User: How can a small helical binder cover a site where exposed aromatic and methionine side chains lie among charges of both signs? The target is a VCBS repeat-containing protein from Methylobacterium.

Target: MIRLLSSVMLLGWMQSAQATDIIVDYRDRGFRDAKPSVAPDERARLARVMAEEAPQALRTELGPDSVVLGVAAGAFTRPGRRERAYLVQRTAPVASEPFPNAVAPVLVVLGDGAKARFFRLPKDVQYQRVAAAVDADRDGRSDVLLESGFYNMGESVTALTAVKLDPGSGLATPGQVIRDVFTDSCDGGSARKSRTASTLSLDAAGKLVTRRYRLTCR

Starting minibinder: MIIDYESLNPEEKKEYDRIIKYLTESAQNYIALLKHPEKFTPMMRESIERHFEIGVEEYKELYDLVQSR

The predicted pose of the binder on its target:
């Protein structure tokens, strides 16, 4: 039995290290401005999976011009799995028209040697991209953090939604919504200009923690 | 609450014109929200309401400034 507490102080240090990992940082312009992309070999594999393994109804609903809005690595179908989850949507998102989707999007999960799994999202939120994956509920399975947002009156507003995948039902269920992870009215018509950005991290208990920062408009 | 446009100096007229444009656009969005609430997510509804409130507040601030001079 290794005693991680041989100096007692080691326990405090281990907790501190776990509590400080930043999952996403909206202060980082490179992260904010990144377009969703998937490597060419991953895109080709996903296209084959959609053609060969996707239910016919799903293929018909998504149509030939569906878009892939990013990927995250994690354990989605059960603990310990090494999997990748891809957001697939019938049409590209439009931030100035953030209306419900006409067709429910899907999270496609690919693992090593396993058949693909398909998890349907509700239609009501138009997501922009996959931002990350994180095990926020400590059950050994990752949630997918999906980004949504809109542009209105010269203001950009961004939120993250933690989405849980249920292998039994094949549904992707939106849960916690982390609002206002980025807001920017610097180019708006109001005299009241602001820009805020948040970081998202896990605390020692595995709970999602947000911290908000005020940025300048310059 | 009525601002006499012809009594405003050039800087005040520019502010008035900006505020009226902003308030008009935000009011149009607010009317659309009231007529078709199912088209708007909760987050977008809050944005529409907030921008309308800002427009009204900026108009009141200009009115108060002009009345106090």
């Amino acid at each position: 039995m290794i005693r991680l507490l041989s100096s007692v102080m080691l326990l405090g240090w281990m907790q501190s290290a776990q509590a400080t990992d930043i999952i996403v940082d909206y202060r980082d312009r490179g992260f904010r401005d990144a377009k969703p992309s998937v490597a060419p070999d991953e895109r080709a594999r996903l296209a084959r999976v959609m053609a060969e393994e996707a239910p016919q109804a799903l293929r018909t609903e998504l149509g030939p011009d569906s878009v892939v809005l990013g990927v995250a690595a994690g354990a989605f179908t059960r603990p310990g799995r090494r999997e990748r989850a891809y957001l697939v949507q019938r049409t590209a998102p439009v931030a100035s028209e953030p209306f419900p989707n006409a067709v429910a999007p899907v999270l496609v999960v690919l693992g090593d040697g396993a058949k693909a799994r398909f998890f349907r999202l509700p239609k009501d939120v138009q997501y922009q991209r996959v931002a990350a994956a994180v095990d926020a509920d400590r059950d050994g399975r990752s949630d997918v953090l999906l980004e949504s947002g809109f542009y209105n009156m010269g203001e950009s507003v961004t939120a993250l939604t933690a989405v849980k995948l249920d292998p039994g039902s094949g549904l992707a269920t939106p849960g916690q919504v982390i609002r206002d992870v980025f807001t920017d009215s610097c180019d708006g018509g109001s005299a009241r200009k602001s820009r805020t950005a948040s970081t998202l991290s896990l605390d020692a208990a595995g709970k999602l923690v947000t911290r908000r920062y005020r940025l300048t408009c310059r | 609450m009525i601002i006499d446009y012809e009594s405003l100096n050039p800087e005040e007229k520019k502010e008035y014109d900006r505020i009226i444009k902003y308030l008009t656009e935000s009011a149009q969005n607010y009317i659309a929200l009231l007529k078709h609430p199912e088209k708007f997510t909760p987050m977008m509804r809050e944005s529409i309401e907030r921008h309308f409130e800002i427009g009204v507040e900026e108009y009141k601030e200009l009115y108060d400034l002009v009345q106090s001079r």

Expert: It must shield the greasy groups while giving the polar ones partners. All structures and binding effects here are computed predictions, not laboratory measurements. Residues are the binder's unless labelled as the target's.

User: Is the Y22->H, M43->W, H51->R mutant going to bind worse?

Expert: Yes, far worse, by prediction. Originally, Y22 and H51 flank target M153, while M43 lies against target F150 and A159. The mutant cannot be placed reliably, so its contacts and each substitution's share are unknown.

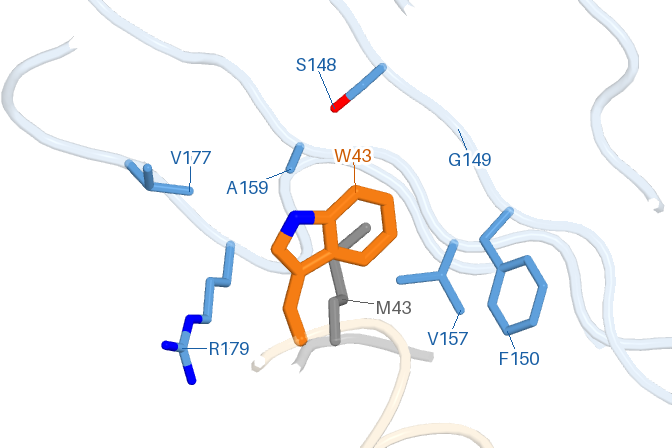
M43->W near target F150, A159 and R179, with the old side chain gray, the new orange and target residues blue. The close-ups each come from a single predicted structure, whose polar contacts are dashed; the text counts only contacts that most of the models share.

User: Do E25->W and I48->L make the binder stickier?

Expert: No, it is predicted to be less sticky. E25 in helix 1 rests on target M153, and I48 in helix 2 grazes target N152. No dependable arrangement emerges to explain the loss.

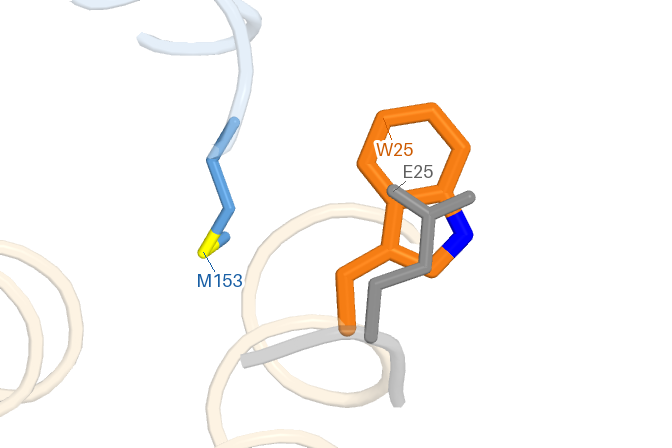
E25->W beside target M153.

User: Would Y22->L, E46->T and E61->R leave binding unaffected?

Expert: No, predicted binding drops sharply. E46 and E61 form salt bridges with target R179 and R192, respectively. The new geometry is uncertain, but removing one charge and reversing the other plausibly hurts.

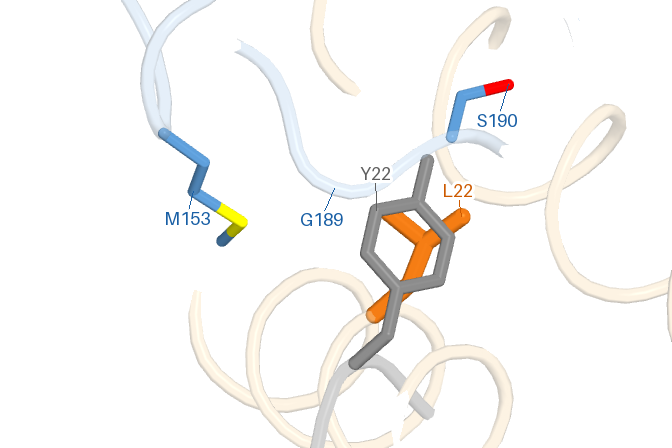
Y22->L near target M153, G189 and S190.

User: Will I54->K bind worse?

Expert: Yes, it is expected to. I54 lightly brushes target S190 and R192. Lysine might repel that arginine, though the mutant's placement is too doubtful to tell.

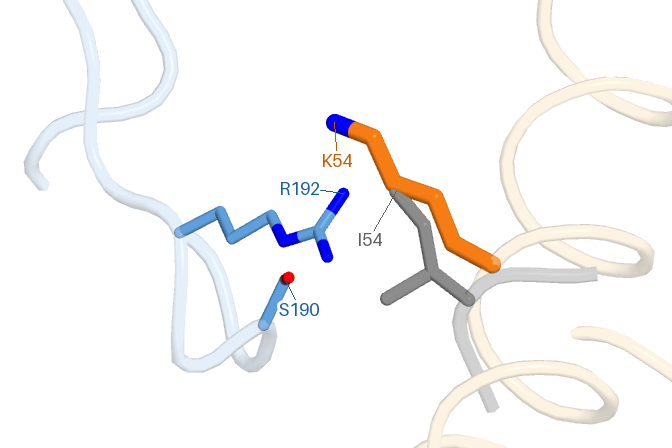
I54->K near target S190 and R192.

User: Do Y22->Q, E58->R and E61->A make it stickier?

Expert: No, much less sticky in the prediction, with no clear docking. E58 normally hydrogen-bonds to target S190 and the target A191 backbone. Together, these substitutions probably strip that loop of acidic partners and aromatic cover.

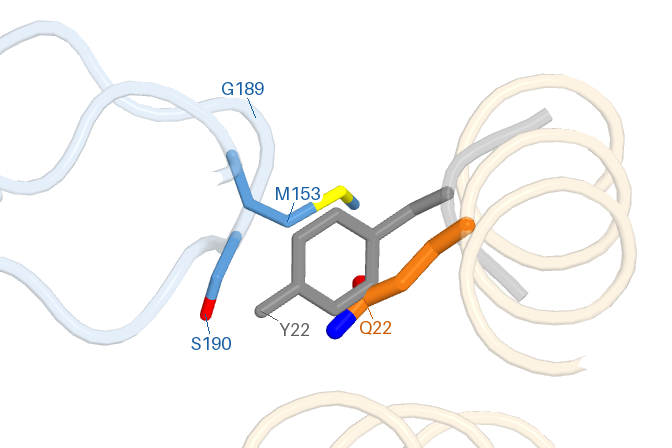
Y22->Q overlaid on the earlier design's pose, near target M153, G189 and S190.

User: Is it true that I48->H would leave binding unaffected?

Expert: No, predicted binding rises. Where isoleucine only skims target N152, histidine hydrogen-bonds to it, suggesting that the polar ring suits this amide. This mutant becomes the baseline, replacing the starting design.

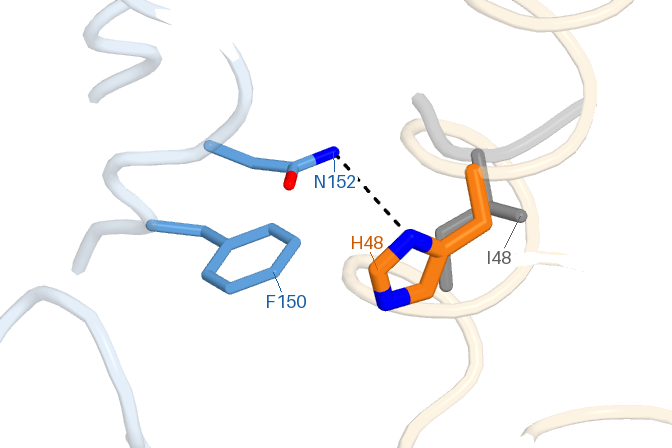
I48->H near target F150 and N152.

User: Is R50->N with H51->L going to bind worse?

Expert: Yes, far worse, as modelled. N50 loses the salt bridge to target E155. L51 still touches target M153 and E155, but lacks histidine's hydrogen bonds to target E155 and the target N152 backbone. H48's bond also disappears. Packing alone seems a poor replacement for this polar network.

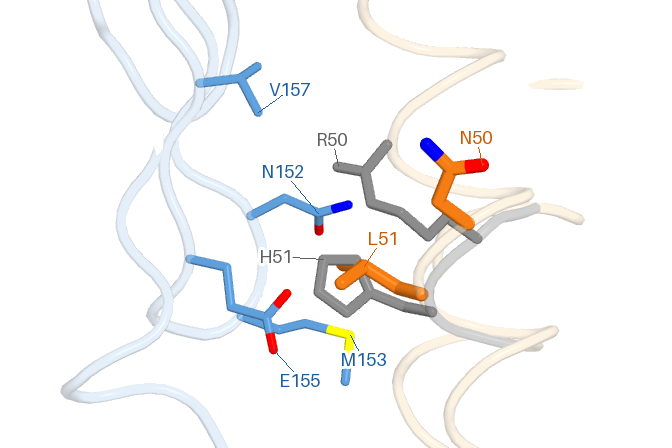
H51->L and R50->N near target N152, M153 and E155.

User: Do S26->T, E46->D and E58->I make it stickier?

Expert: No, it is computed to be far less sticky, with no trustworthy placement. S26 hardly meets target M153. Shorter aspartate may struggle to reach target R179, and isoleucine cannot supply E58's hydrogen bonds.

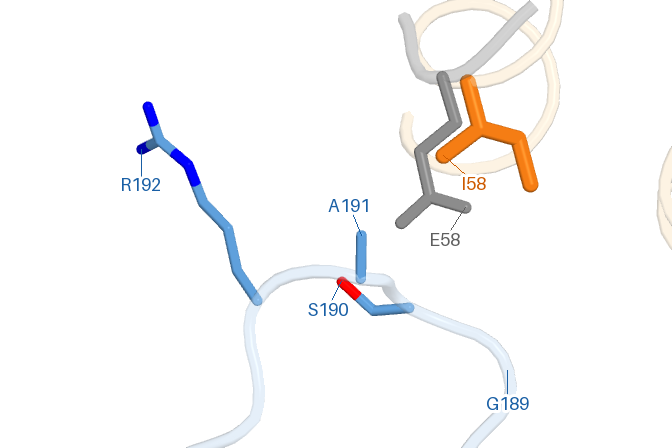
E58->I near target S190, A191 and R192.

User: Would M44->F, E53->R and S68->A leave binding unchanged?

Expert: No, predicted binding rises greatly, and all three enter the baseline. F44 keeps methionine's contacts with target P98 and F150, and trades target F99 for target N152. An aromatic ring plausibly suits those neighbouring rings. Positions 53 and 68 have no stable target contact before or after, but F44's contribution is not isolated. Elsewhere, S26, M43 and I54 settle against target M153, R179 and R192, respectively, while M43 leaves target F150 and H48 loses its hydrogen bond.

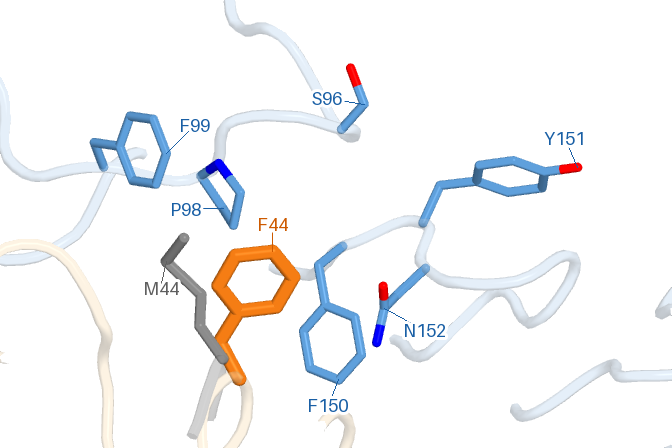
M44->F near target P98, F150 and N152.

User: Will S26->F with M43->D bind worse?

Expert: Yes, worse by prediction. F26 still meets target M153. D43 gains a salt bridge to target R179 and touches target F150 instead of target A159, while I54 slips off target R192. Placing a charge against a greasy ring may cost more than the bridge returns, though F26's bulk could also matter.

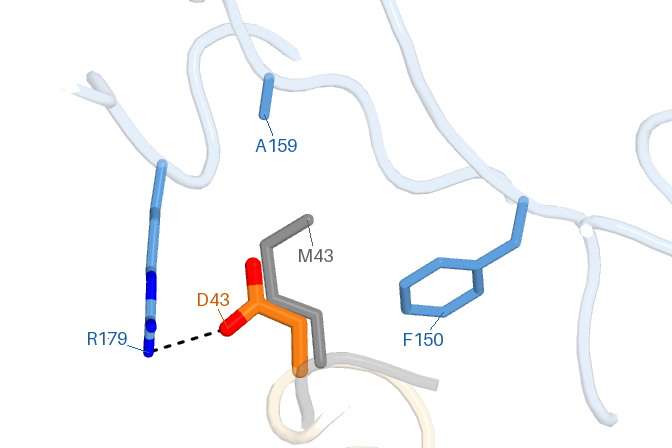
M43->D near target F150, A159 and R179.

User: Do S26->R and R50->N make it stickier?

Expert: No, far less sticky, as predicted without a reliable bound structure. Asparagine cannot keep the salt bridge to target E155, and arginine may fit poorly where serine meets target M153.

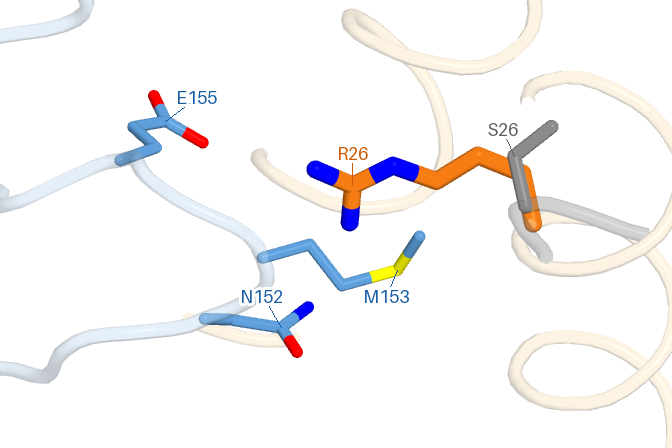
S26->R near target N152, M153 and E155.

User: Is it true that R50->K and I54->T would leave binding unaffected?

Expert: No, modelled binding rises, and both join the baseline. K50 keeps the bridge to target E155, and T54 lies against target R192 as isoleucine does. The unchanged contacts do not explain the gain.

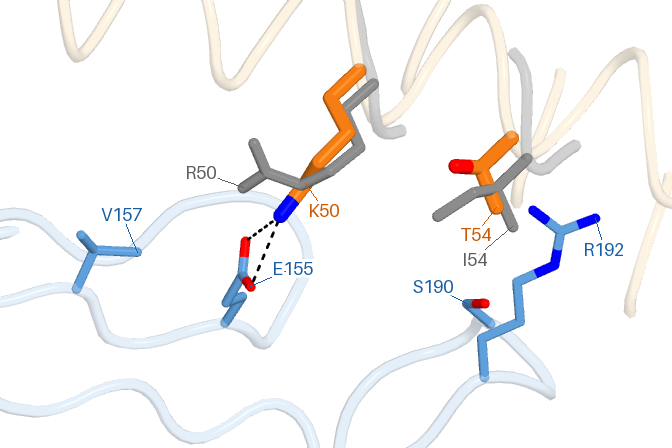
I54->T and R50->K near target E155 and R192.

User: Is F44->M with H51->W going to bind worse?

Expert: Yes, much worse in the prediction. M44 swaps target N152 for target F99. W51 reaches target F150 and still hydrogen-bonds to target E155, but loses the target N152 backbone bond. S47's hydrogen bond to target N152 and K50's bridge also vanish, so the larger ring may disturb the network.

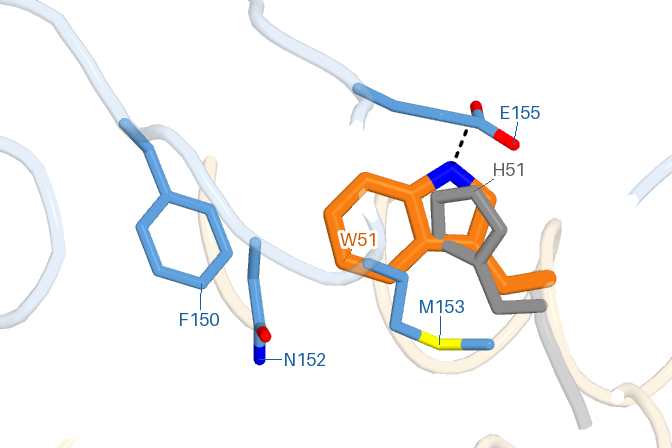
H51->W near target F150, N152 and E155.

User: Do T41->R and E57->Y make it stickier?

Expert: No, it is expected to be less sticky. T41, in the binder's loop, scarcely reaches the target, whereas R41 hydrogen-bonds to the target backbone and lies along target P98, F99 and P100. However, Y57 gives up the salt bridge to target R192, and packing shifts around S26 and M43. Those changes may outweigh the new contacts.

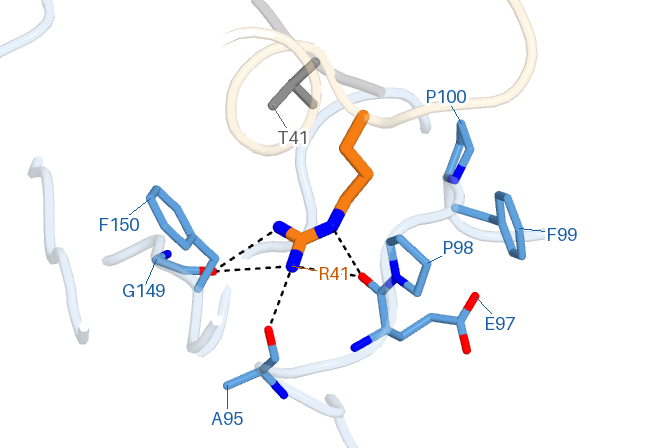
T41->R near target P98, F99 and P100.

User: Would F44->M, H48->I and K50->R leave binding unaffected?

Expert: No, predicted binding drops steeply with these reversions. M44 again trades target N152 for target F99, I48 makes only glancing contact, and R50 keeps the bridge. N29 gains a hydrogen bond to target N152, but H51 loses its bond to that residue's backbone, and M43 leaves target R179. No single reversion can be blamed.

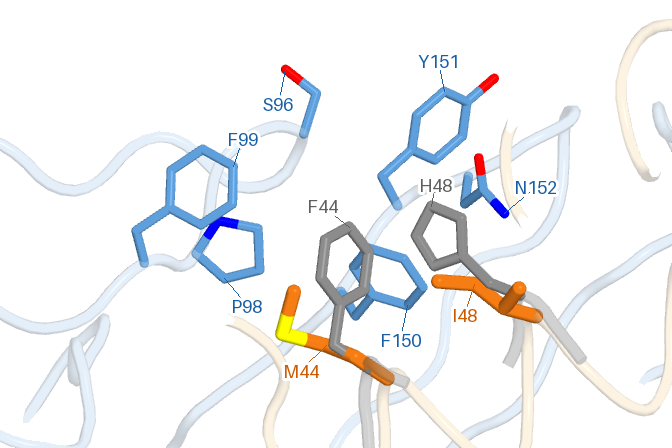
F44->M and H48->I near target P98, F150 and N152.

User: Will the R18->Q, K39->M, F44->P mutant bind worse?

Expert: Yes, far worse, as computed. In the baseline, R18 hydrogen-bonds to the target G189 backbone and K39 leans on target F99. Proline removes F44's aromatic ring and may distort helix 2, although the mutant's contacts remain unresolved.

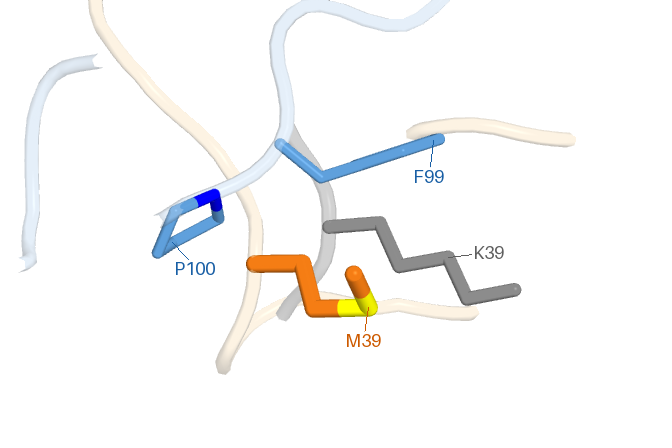
K39->M near target F99 and P100.

User: Which design is best overall?

Expert: The baseline carrying M44->F, I48->H, R50->K, E53->R, I54->T and S68->A. It is predicted to bind far better than the start, with a confidently modelled interface.

Final sequence: MIIDYESLNPEEKKEYDRIIKYLTESAQNYIALLKHPEKFTPMFRESHEKHFRTGVEEYKELYDLVQAR

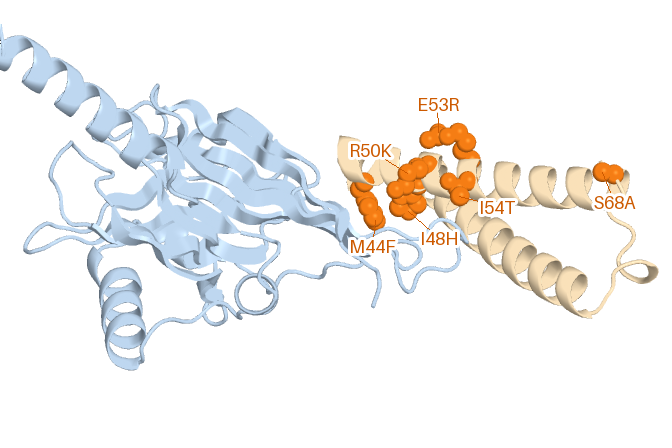
The final complex, with the target pale blue, the binder pale orange and side chains differing from the start as orange spheres.

User: What does this target want from a binder?

Expert: The predictions favor hydrophobic cover: F44 against target P98 and F150, M43 against target A159, and Y22 against target M153. Beside it, they favor hydrogen bonds from S47 and H51 around target N152 and E155, histidine over isoleucine at 48, and a positive charge at 50, best as lysine paired with T54. Acidic E46 faces target R179, E57 and E61 face target R192, and R18 and E58 hydrogen-bond to the target loop around S190.

They disfavor lysine at 54, and combinations that replace Y22, remove those acids or the charge at 50, or put leucine, arginine or tryptophan at 51. Most substitutions come in groups, so these individual preferences are largely inferred. Added contacts are not predicted to pay when they come at the expense of this network.